A minibinder against a bacterial heavy metal-binding domain-containing protein

A tyrosine, with its broad ring and polar tip, stands out on the β-sheet of the target, a bacterial heavy metal-binding domain-containing protein. Aliphatic residues and several arginines surround it, and a 64-residue minibinder is modelled against this surface. Nothing here rests on measurement: structures and effects on binding alike are predictions.

Target sequence: MIFGGSKKFKNAGEDESRDLQNDQARDAYLSGKFKIVTTDSIDGRDVKLVFGLVVARGYNFDTAFYGLIARAMDAGAEAVLGYRENVAFHPEGDRFYSCYGTAVMLQPKK

Starting binder: MLARFVEVGENLLVIVYEKDENGRWRPRGVEVVPLDAEDFIINIEKVIPVDSEEEAEEVVRQYQ

In silico complex, binder last:
């Protein structure tokens, strides 16, 4: 992995808290309590509430991906619709992952 | 929603797009966060409102 060891841009002393939040998000995702789709809807579940566009970024994809879920869950969402991801490079050449989507609460299944 | 990310100085400007009733992506607003922000949520009701790409570019220029 060419860029895996460089953390110049965003490595404040918050890794432990983010790791714990991301672990909780990972559990929610793998158990199905939190859902992510690339489409605008989940079959049979209308959108009840839109919390906003959630964004998470990091030098490691899993950090950004589960960071996204953690931030969405913190806002009260149960799902992300329209999920997108982007890889960007800082001027210093570090790879940087951005994940984003629409954080929502869904109506109960009919 | 869709987003375009623009770095301006020490800020990250996030231009948010929504589909209009014709299915076309239209700029809706701009959110400004620190360049080093890792995780955040954009409340579409509190963004700097824009109604066109030209308006979005005007906001970008204000941060240059």
């Amino acid at each position: 992995m060419i860029f895996g060891g460089s953390k110049k841009f965003k490595n404040a002393g918050e890794d432990e808290s983010r790791d714990l939040q991301n672990d909780q998000a990972r559990d929610a995702y793998l158990s199905g309590k939190f859902k992510i789709v690339t489409t605008d809807s989940i079959d049979g579940r209308d959108v009840k509430l839109v919390f906003g566009l959630v964004v998470a970024r990091g030098y490691n994809f899993d950090t950004a991906f589960y960071g996204l879920i953690a931030r969405a869950m913190d806002a009260g969402a149960e799902a992300v619709l329209g999920y997108r991801e982007n890889v960007a490079f800082h001027p210093e050449g570090d790879r940087f992952y951005s994940c984003y989507g629409t954080a929502v609460m869904l109506q109960p299944k009919k | 929603m869709l987003a375009r990310f623009v770095e301006v100085g020490e800020n990250l400007l996030v231009i948010v797009y929504e589909k209009d009733e014709n299915g076309r992506w239209r700029p809706r607003g701009v959110e400004v966060v620190p360049l080093d922000a890792e995780d955040f949520i954009i409340n579409i009701e509190k963004v700097i409102p824009v109604d066109s790409e030209e308006e979005a570019e005007e906001v970008v220029r204000q941060y240059q």

Initially, binder residues 38 to 42, mostly in strand 4, run alongside the target strand from L53 to R57 and form backbone hydrogen bonds with it. The binder's first strand lies across target R84 and Y100. Every substitution is in the binder, and each trial is compared with the parent, the best design up to that point.

Trial 1. When it comes to A3F, predicted binding gets much worse. A3, in strand 1, rests against target Y100 and hydrogen-bonds to it through the backbone; with phenylalanine, no reliable binding mode emerges. The close approach to the tyrosine probably leaves too little room for another ring.

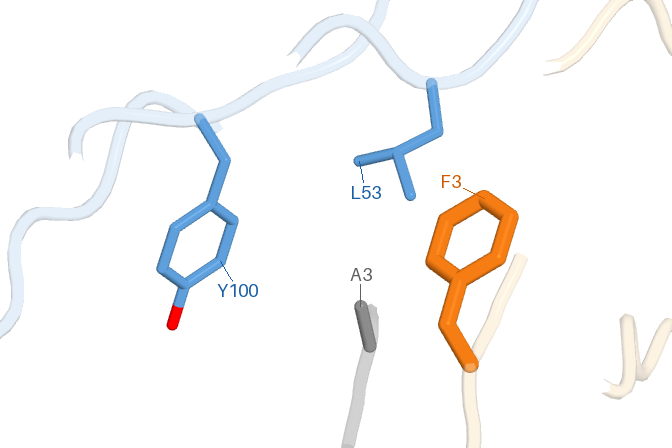
A3F beside target L53 and Y100, with the old side chain gray, the new one orange and target residues blue. The close-ups each come from a single predicted structure, whose polar contacts are dashed; the discussion ignores those that don't recur across predictions.

Trial 2. Predicted binding strength for the D39S variant seems higher than for the parent. Serine, in strand 4, gives up the aspartate's salt bridge to target R18 but still lies against target A56 and R71. Binder F5 now reaches target S98 and binder E7 pairs with target R57, while the A37 hydrogen bond to target R57 and the I41 contact with target F51 disappear. A small, neutral side chain may let the strand settle more comfortably. D39S is carried forward.

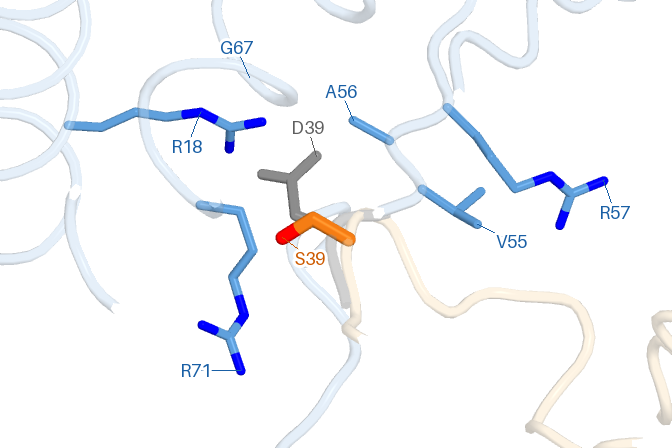
D39S with target R18, A56 and R71.

Trial 3. Introduced into the parent, M1F+A37V+S39E produces a large loss in predicted binding. F1 keeps the methionine's contacts with target L53 and T102, and loop residue 37 merely brushes target F9 instead of R57. E39 forms salt bridges with target R18 and R71, but binder L35 loses its backbone hydrogen bond to target R57. The longer side chain at 39 may crowd the strand pairing despite its complementary charge, although its effect is not isolated.

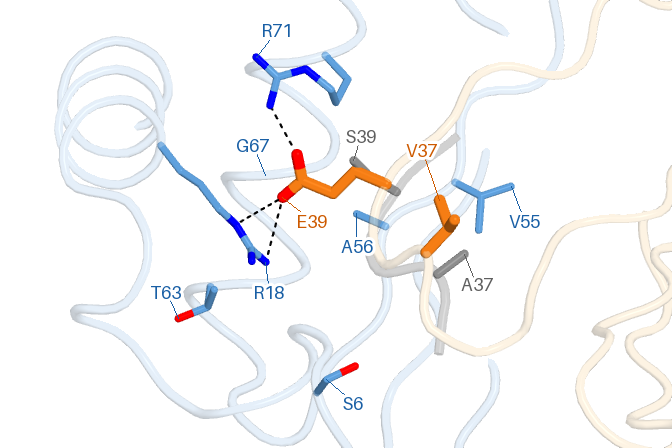
S39E and A37V with target R18, A56, G67 and R71.

Trial 4. The L12F+A37I+E38L variant's modelled binding falls far short of the parent's. All three parent residues adjoin target R57: L12 leans on it from strand 2, A37 grazes it, and loop residue E38 bonds to its backbone while pairing with target R18. The variant cannot be placed with confidence. Added hydrophobic bulk may suit this charged patch poorly, but no single substitution can be blamed.

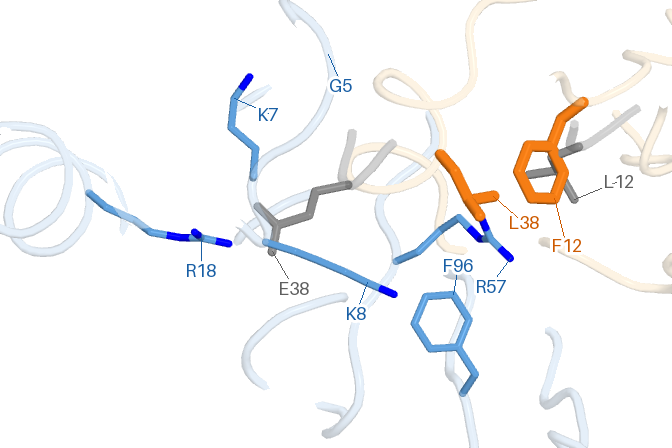
E38L and L12F, laid onto the parent's pose, near target R18 and R57.

Trial 5. M1F+A3M+D36F greatly weakens predicted binding. The binder shifts: F1 loses hold of target L53 and T102, M3 leaves target Y100 for L53, and the once peripheral loop position 36 engages target F9, K10, H90 and P91. Binder F5 abandons target V55, S98 and Y100 for L53. The new loop contacts apparently cannot compensate for displacing strand 1, which again may reflect enlargement at position 3.

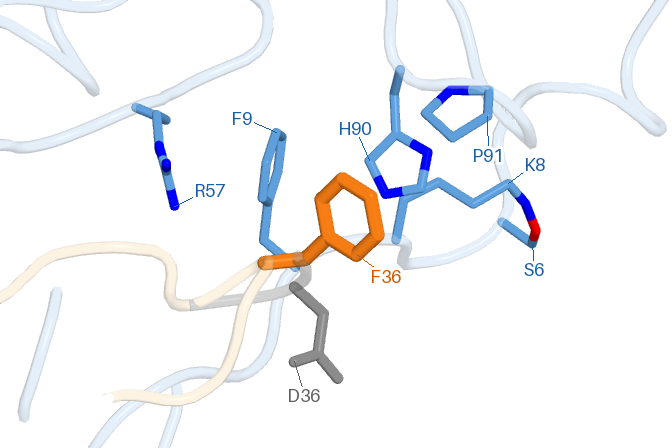
D36F with target F9, H90 and P91.

Trial 6. With A37E, predicted binding stays about where it was. The glutamate replaces a glancing contact with target R57 by a salt bridge to target K10, and binder D36 gains a backbone hydrogen bond to that lysine. Meanwhile, binder K19 loses its salt bridge to target D40. These peripheral changes may simply cancel, and the parent is retained.

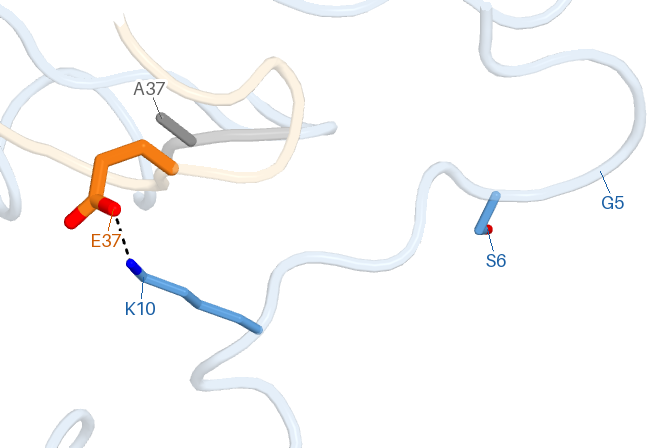
A37E near target G5, S6 and K10.

Trial 7. Computed binding strength for the R4K variant seems roughly level with the parent's. Neither side chain at this strand 1 position makes lasting contact with the target, so a neutral exchange of one cation for another is unsurprising. The parent stands.

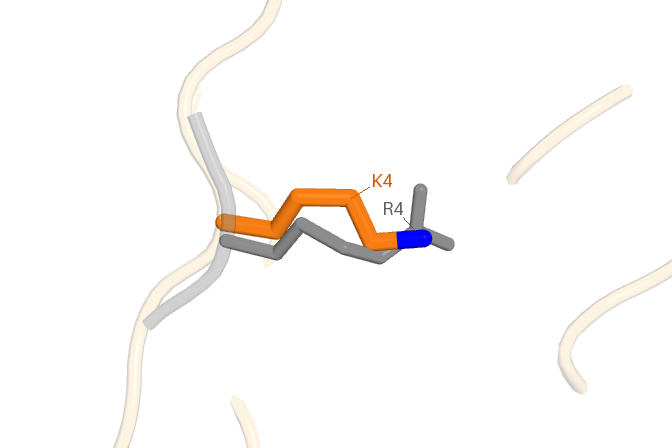
R4K, with no target residue close enough to be drawn.

Trial 8. Introduced into the parent, I41S produces a steep loss in predicted binding. The strand 4 isoleucine nestles against target G52, V54 and R71, whereas the serine variant has no dependable pose. A short, polar side chain presumably leaves this largely nonpolar patch between sheet and helix uncovered.

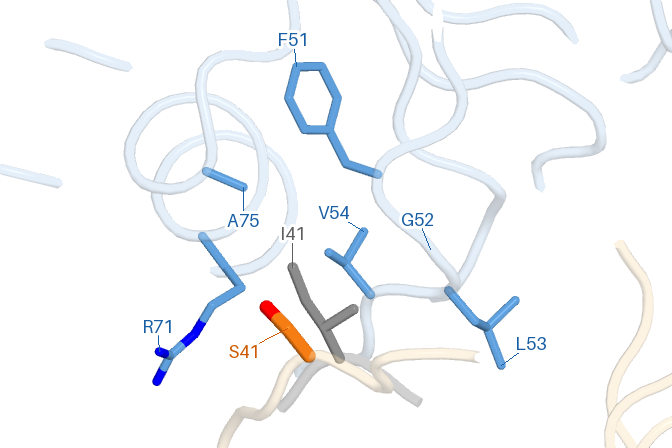
I41S among target F51, G52, V54, R71 and A75.

Trial 9. The L2R+R24E+D36E variant's predicted binding outperforms the parent's. In strand 1, a leucine resting on target R84 gives way to an arginine, bringing like charges together. Position 24, in strand 3, stays clear of the target, and position 36 loses its faint touch on target F9. These contacts do not explain the gain, which cannot be assigned to one substitution. All three are carried forward.

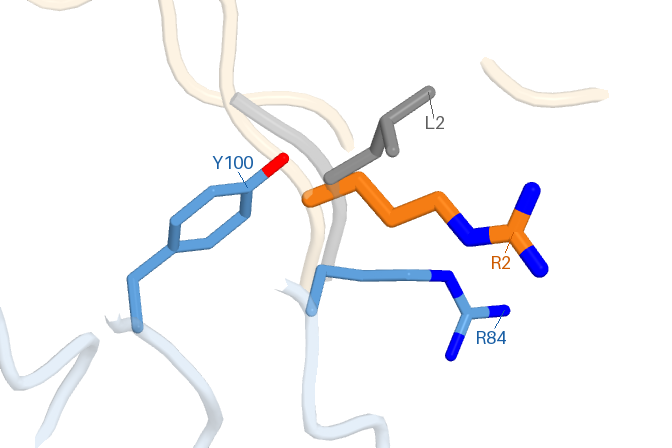
L2R beside target R84 and Y100.

Trial 10. R2Q+L12M+K19A weakens predicted binding. Glutamine removes the like charge beside target R84 but scarcely reaches that residue or Y100, and M12 lies on target R57 as leucine did. K19A, in strand 2, removes the salt bridge to target D40. Binder E7 also loses its pairing with target R57, although A37 regains a backbone hydrogen bond there. The lost ion pairs may outweigh any relief from repulsion.

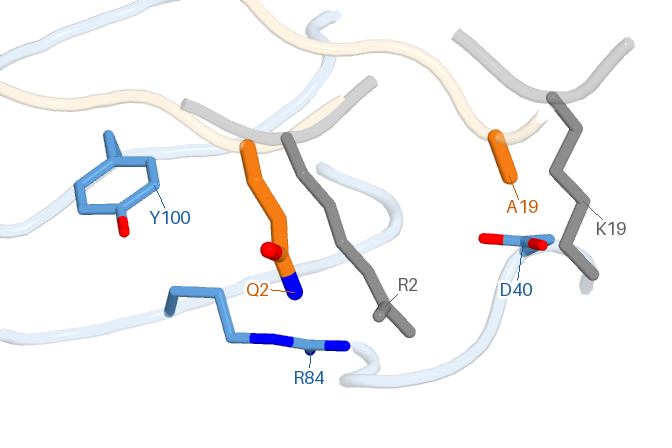
R2Q and K19A with target D40, R84 and Y100.

Trial 11. When it comes to A3E+E38V+I42W, predicted binding gets far worse. In the parent, A3 sits against target Y100, while E38 and I42 secure the ends of the strand pairing at target R57 and L53. No credible complex is obtained for the variant. Crowding at 3 or 42 is plausible, as is a β-branched valine distorting the loop, but these causes cannot be separated.

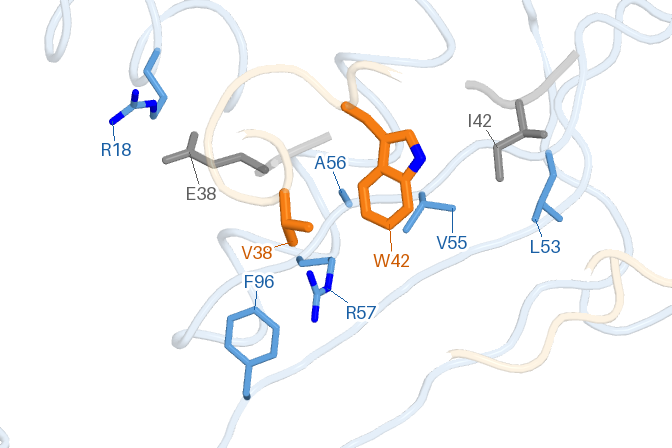
I42W and E38V, laid onto the parent's pose, near target R18, L53 and R57.

Trial 12. Predicted binding strength for the M1I+L12V+I41L variant seems much lower than for the parent. I1 preserves the N-terminal contacts, but the shorter V12 hardly reaches target R57, and L41 exchanges target G52, V54 and R71 for F51. The A3 packing on target Y100 and the E7 salt bridge to target R57 also vanish, though the A37 hydrogen bond returns. Shape as well as hydrophobicity may matter at 41, but the other substitutions could contribute.

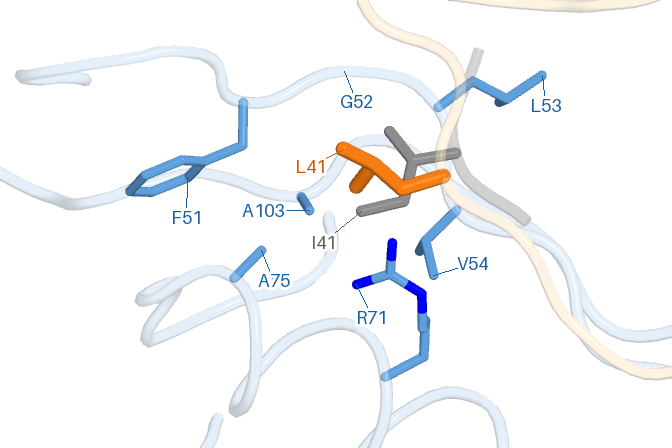
I41L among target F51, G52, V54 and R71.

Trial 13. Introduced into the parent, N11K produces a severe loss in predicted binding, leaving no trustworthy pose. N11, in strand 2, has no persistent contact with the target, so the contacts offer no explanation. Lysine might disturb the binder's local fold or bring unwelcome charge toward target R57.

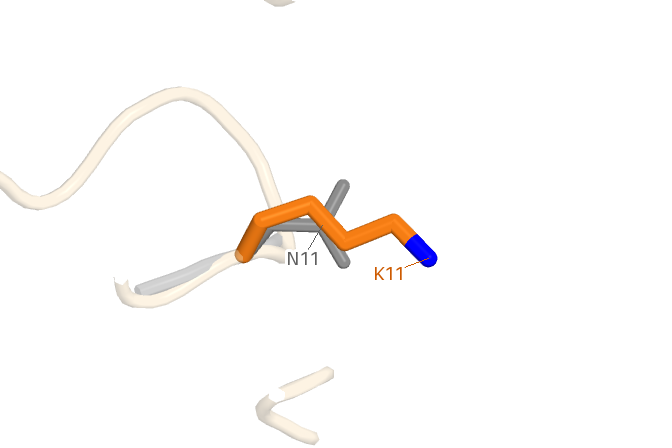
N11K, laid onto the parent's pose, with no target residue close enough to be drawn.

Trial 14. The V16L+W25E+A37E variant's modelled binding surpasses the parent's. L16, in strand 2, only skims target L53, as valine did, while E25 and E37 give up marginal contacts with target D40 and R57. Binder F5 extends its packing to target N86, and M1 releases target G52, L53 and T102. Better seating of F5 may contribute, but the responsible substitution is unknown; A37E alone was neutral in an earlier parent. All three are carried forward.

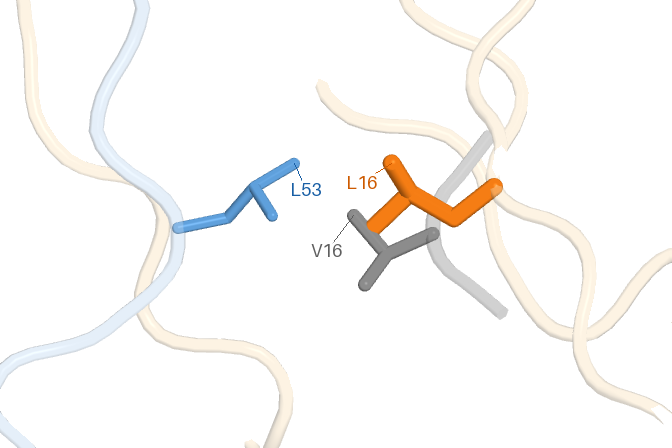
V16L beside target L53.

Trial 15. R2Q+E38I+I42V sharply weakens predicted binding. The parent's R2 now lies against target R84, E38 engages target R18 and R57, and I42 covers target L53. The variant finds no convincing placement. Altering both ends of the paired segment may loosen it, although R2Q could share the blame.

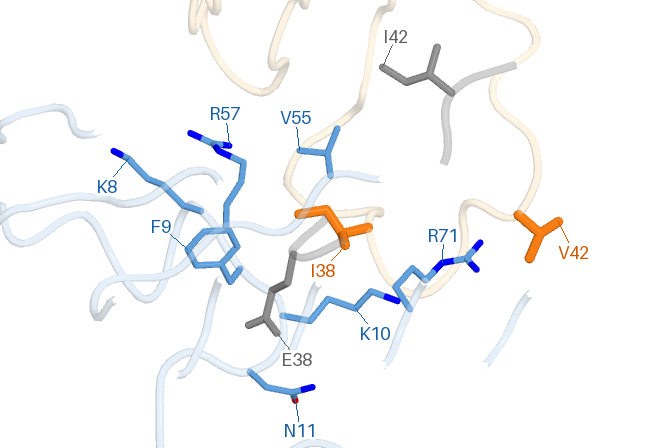
E38I and I42V, laid onto the parent's pose, with target V55, R57 and R71.

Trial 16. With F5V+L35M+E38N, predicted binding gets much worse, and the binder's position becomes uncertain. The F5 ring spans target V55, N86, S98 and Y100, a surface valine is probably too small to cover. Loop residue L35 has only a fleeting contact with target R57, while E38N removes the charge facing target R18. Losing the ring is a plausible cause, though it is not tested alone.

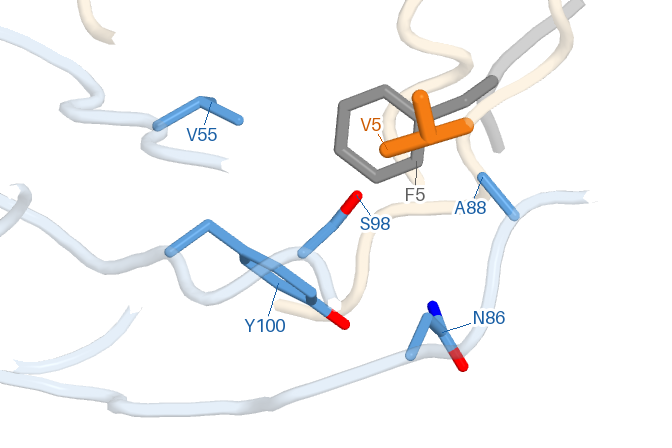
F5V among target V55, N86, S98 and Y100.

Trial 17. Predicted binding strength for the E38R variant seems about level with the parent's. Arginine forfeits the salt bridge to target R18 and packs against that residue despite their like charges, preserving the backbone hydrogen bond to target R57. The backbone pairing therefore appears more important than the charge. The parent is kept.

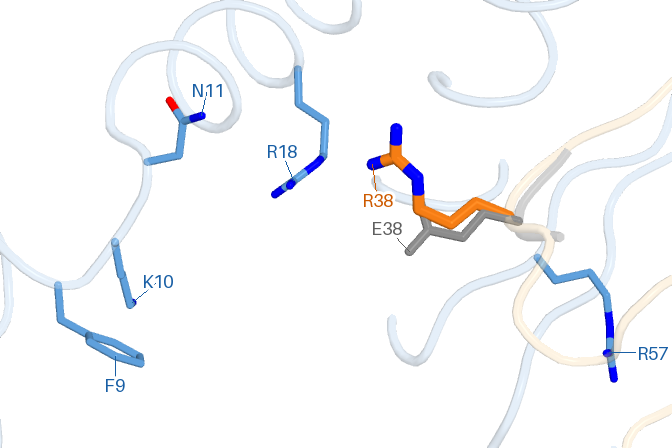
E38R with target R18 and R57.

Trial 18. Introduced into the parent, R2Q+E36Y+I41Y produces a large loss in predicted binding, with no well-defined complex. R2Q shortens the side chain resting on target R84, and loop position 36 has no stable contact to lose. Tyrosine may be too bulky for the isoleucine's place against target G52, V54 and R71, though its role is not isolated.

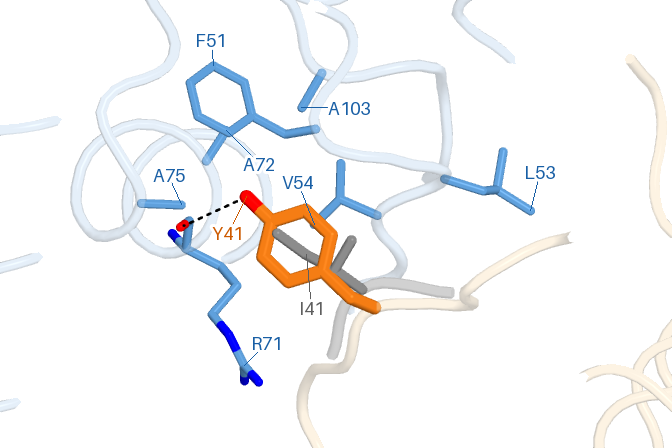
I41Y among target F51, V54, R71 and A75.

The best design is the trial 14 variant, which carries L2R+V16L+R24E+W25E+D36E+A37E+D39S. Its interface is modelled with confidence, and it is predicted to bind far better than the starting design.

Final binder: MRARFVEVGENLLVILYEKDENGEERPRGVEVVPLEEESFIINIEKVIPVDSEEEAEEVVRQYQ

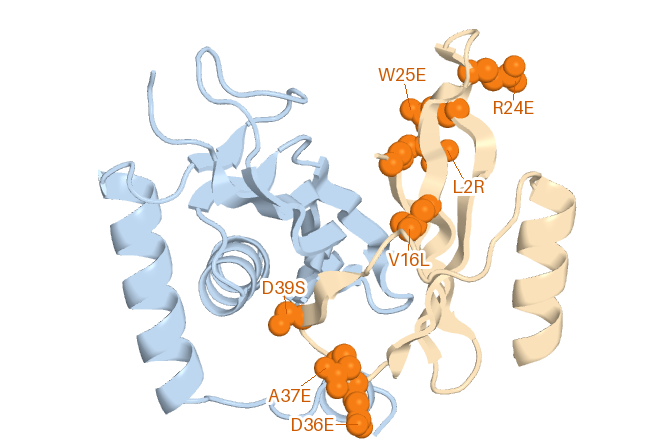
The final complex, with the target pale blue, the binder pale orange and side chains that differ from the start shown as orange spheres.

For this target, the predictions favor backbone pairing of binder E38, F40 and I42 with target R57, V55 and L53. Along this segment they prefer a small, neutral serine at 39 and isoleucine at 41, against target G52, V54 and R71. On strand 1 they favor alanine at 3, close to target Y100, and, on less direct evidence, an aromatic ring at 5 across target V55, N86, S98 and Y100. Binder R2 on target R84, and E7 and L12 at target R57, complete the interface.

The predictions argue against bulk at 3, a small polar residue at 41 and lysine at 11. Combinations that replace I41 or I42, or put an aliphatic residue or asparagine at 38, also fare poorly, although 38 accepts either glutamate or arginine. Added salt bridges are no guarantee of improvement: the favored designs keep the strand pairing and close packing intact.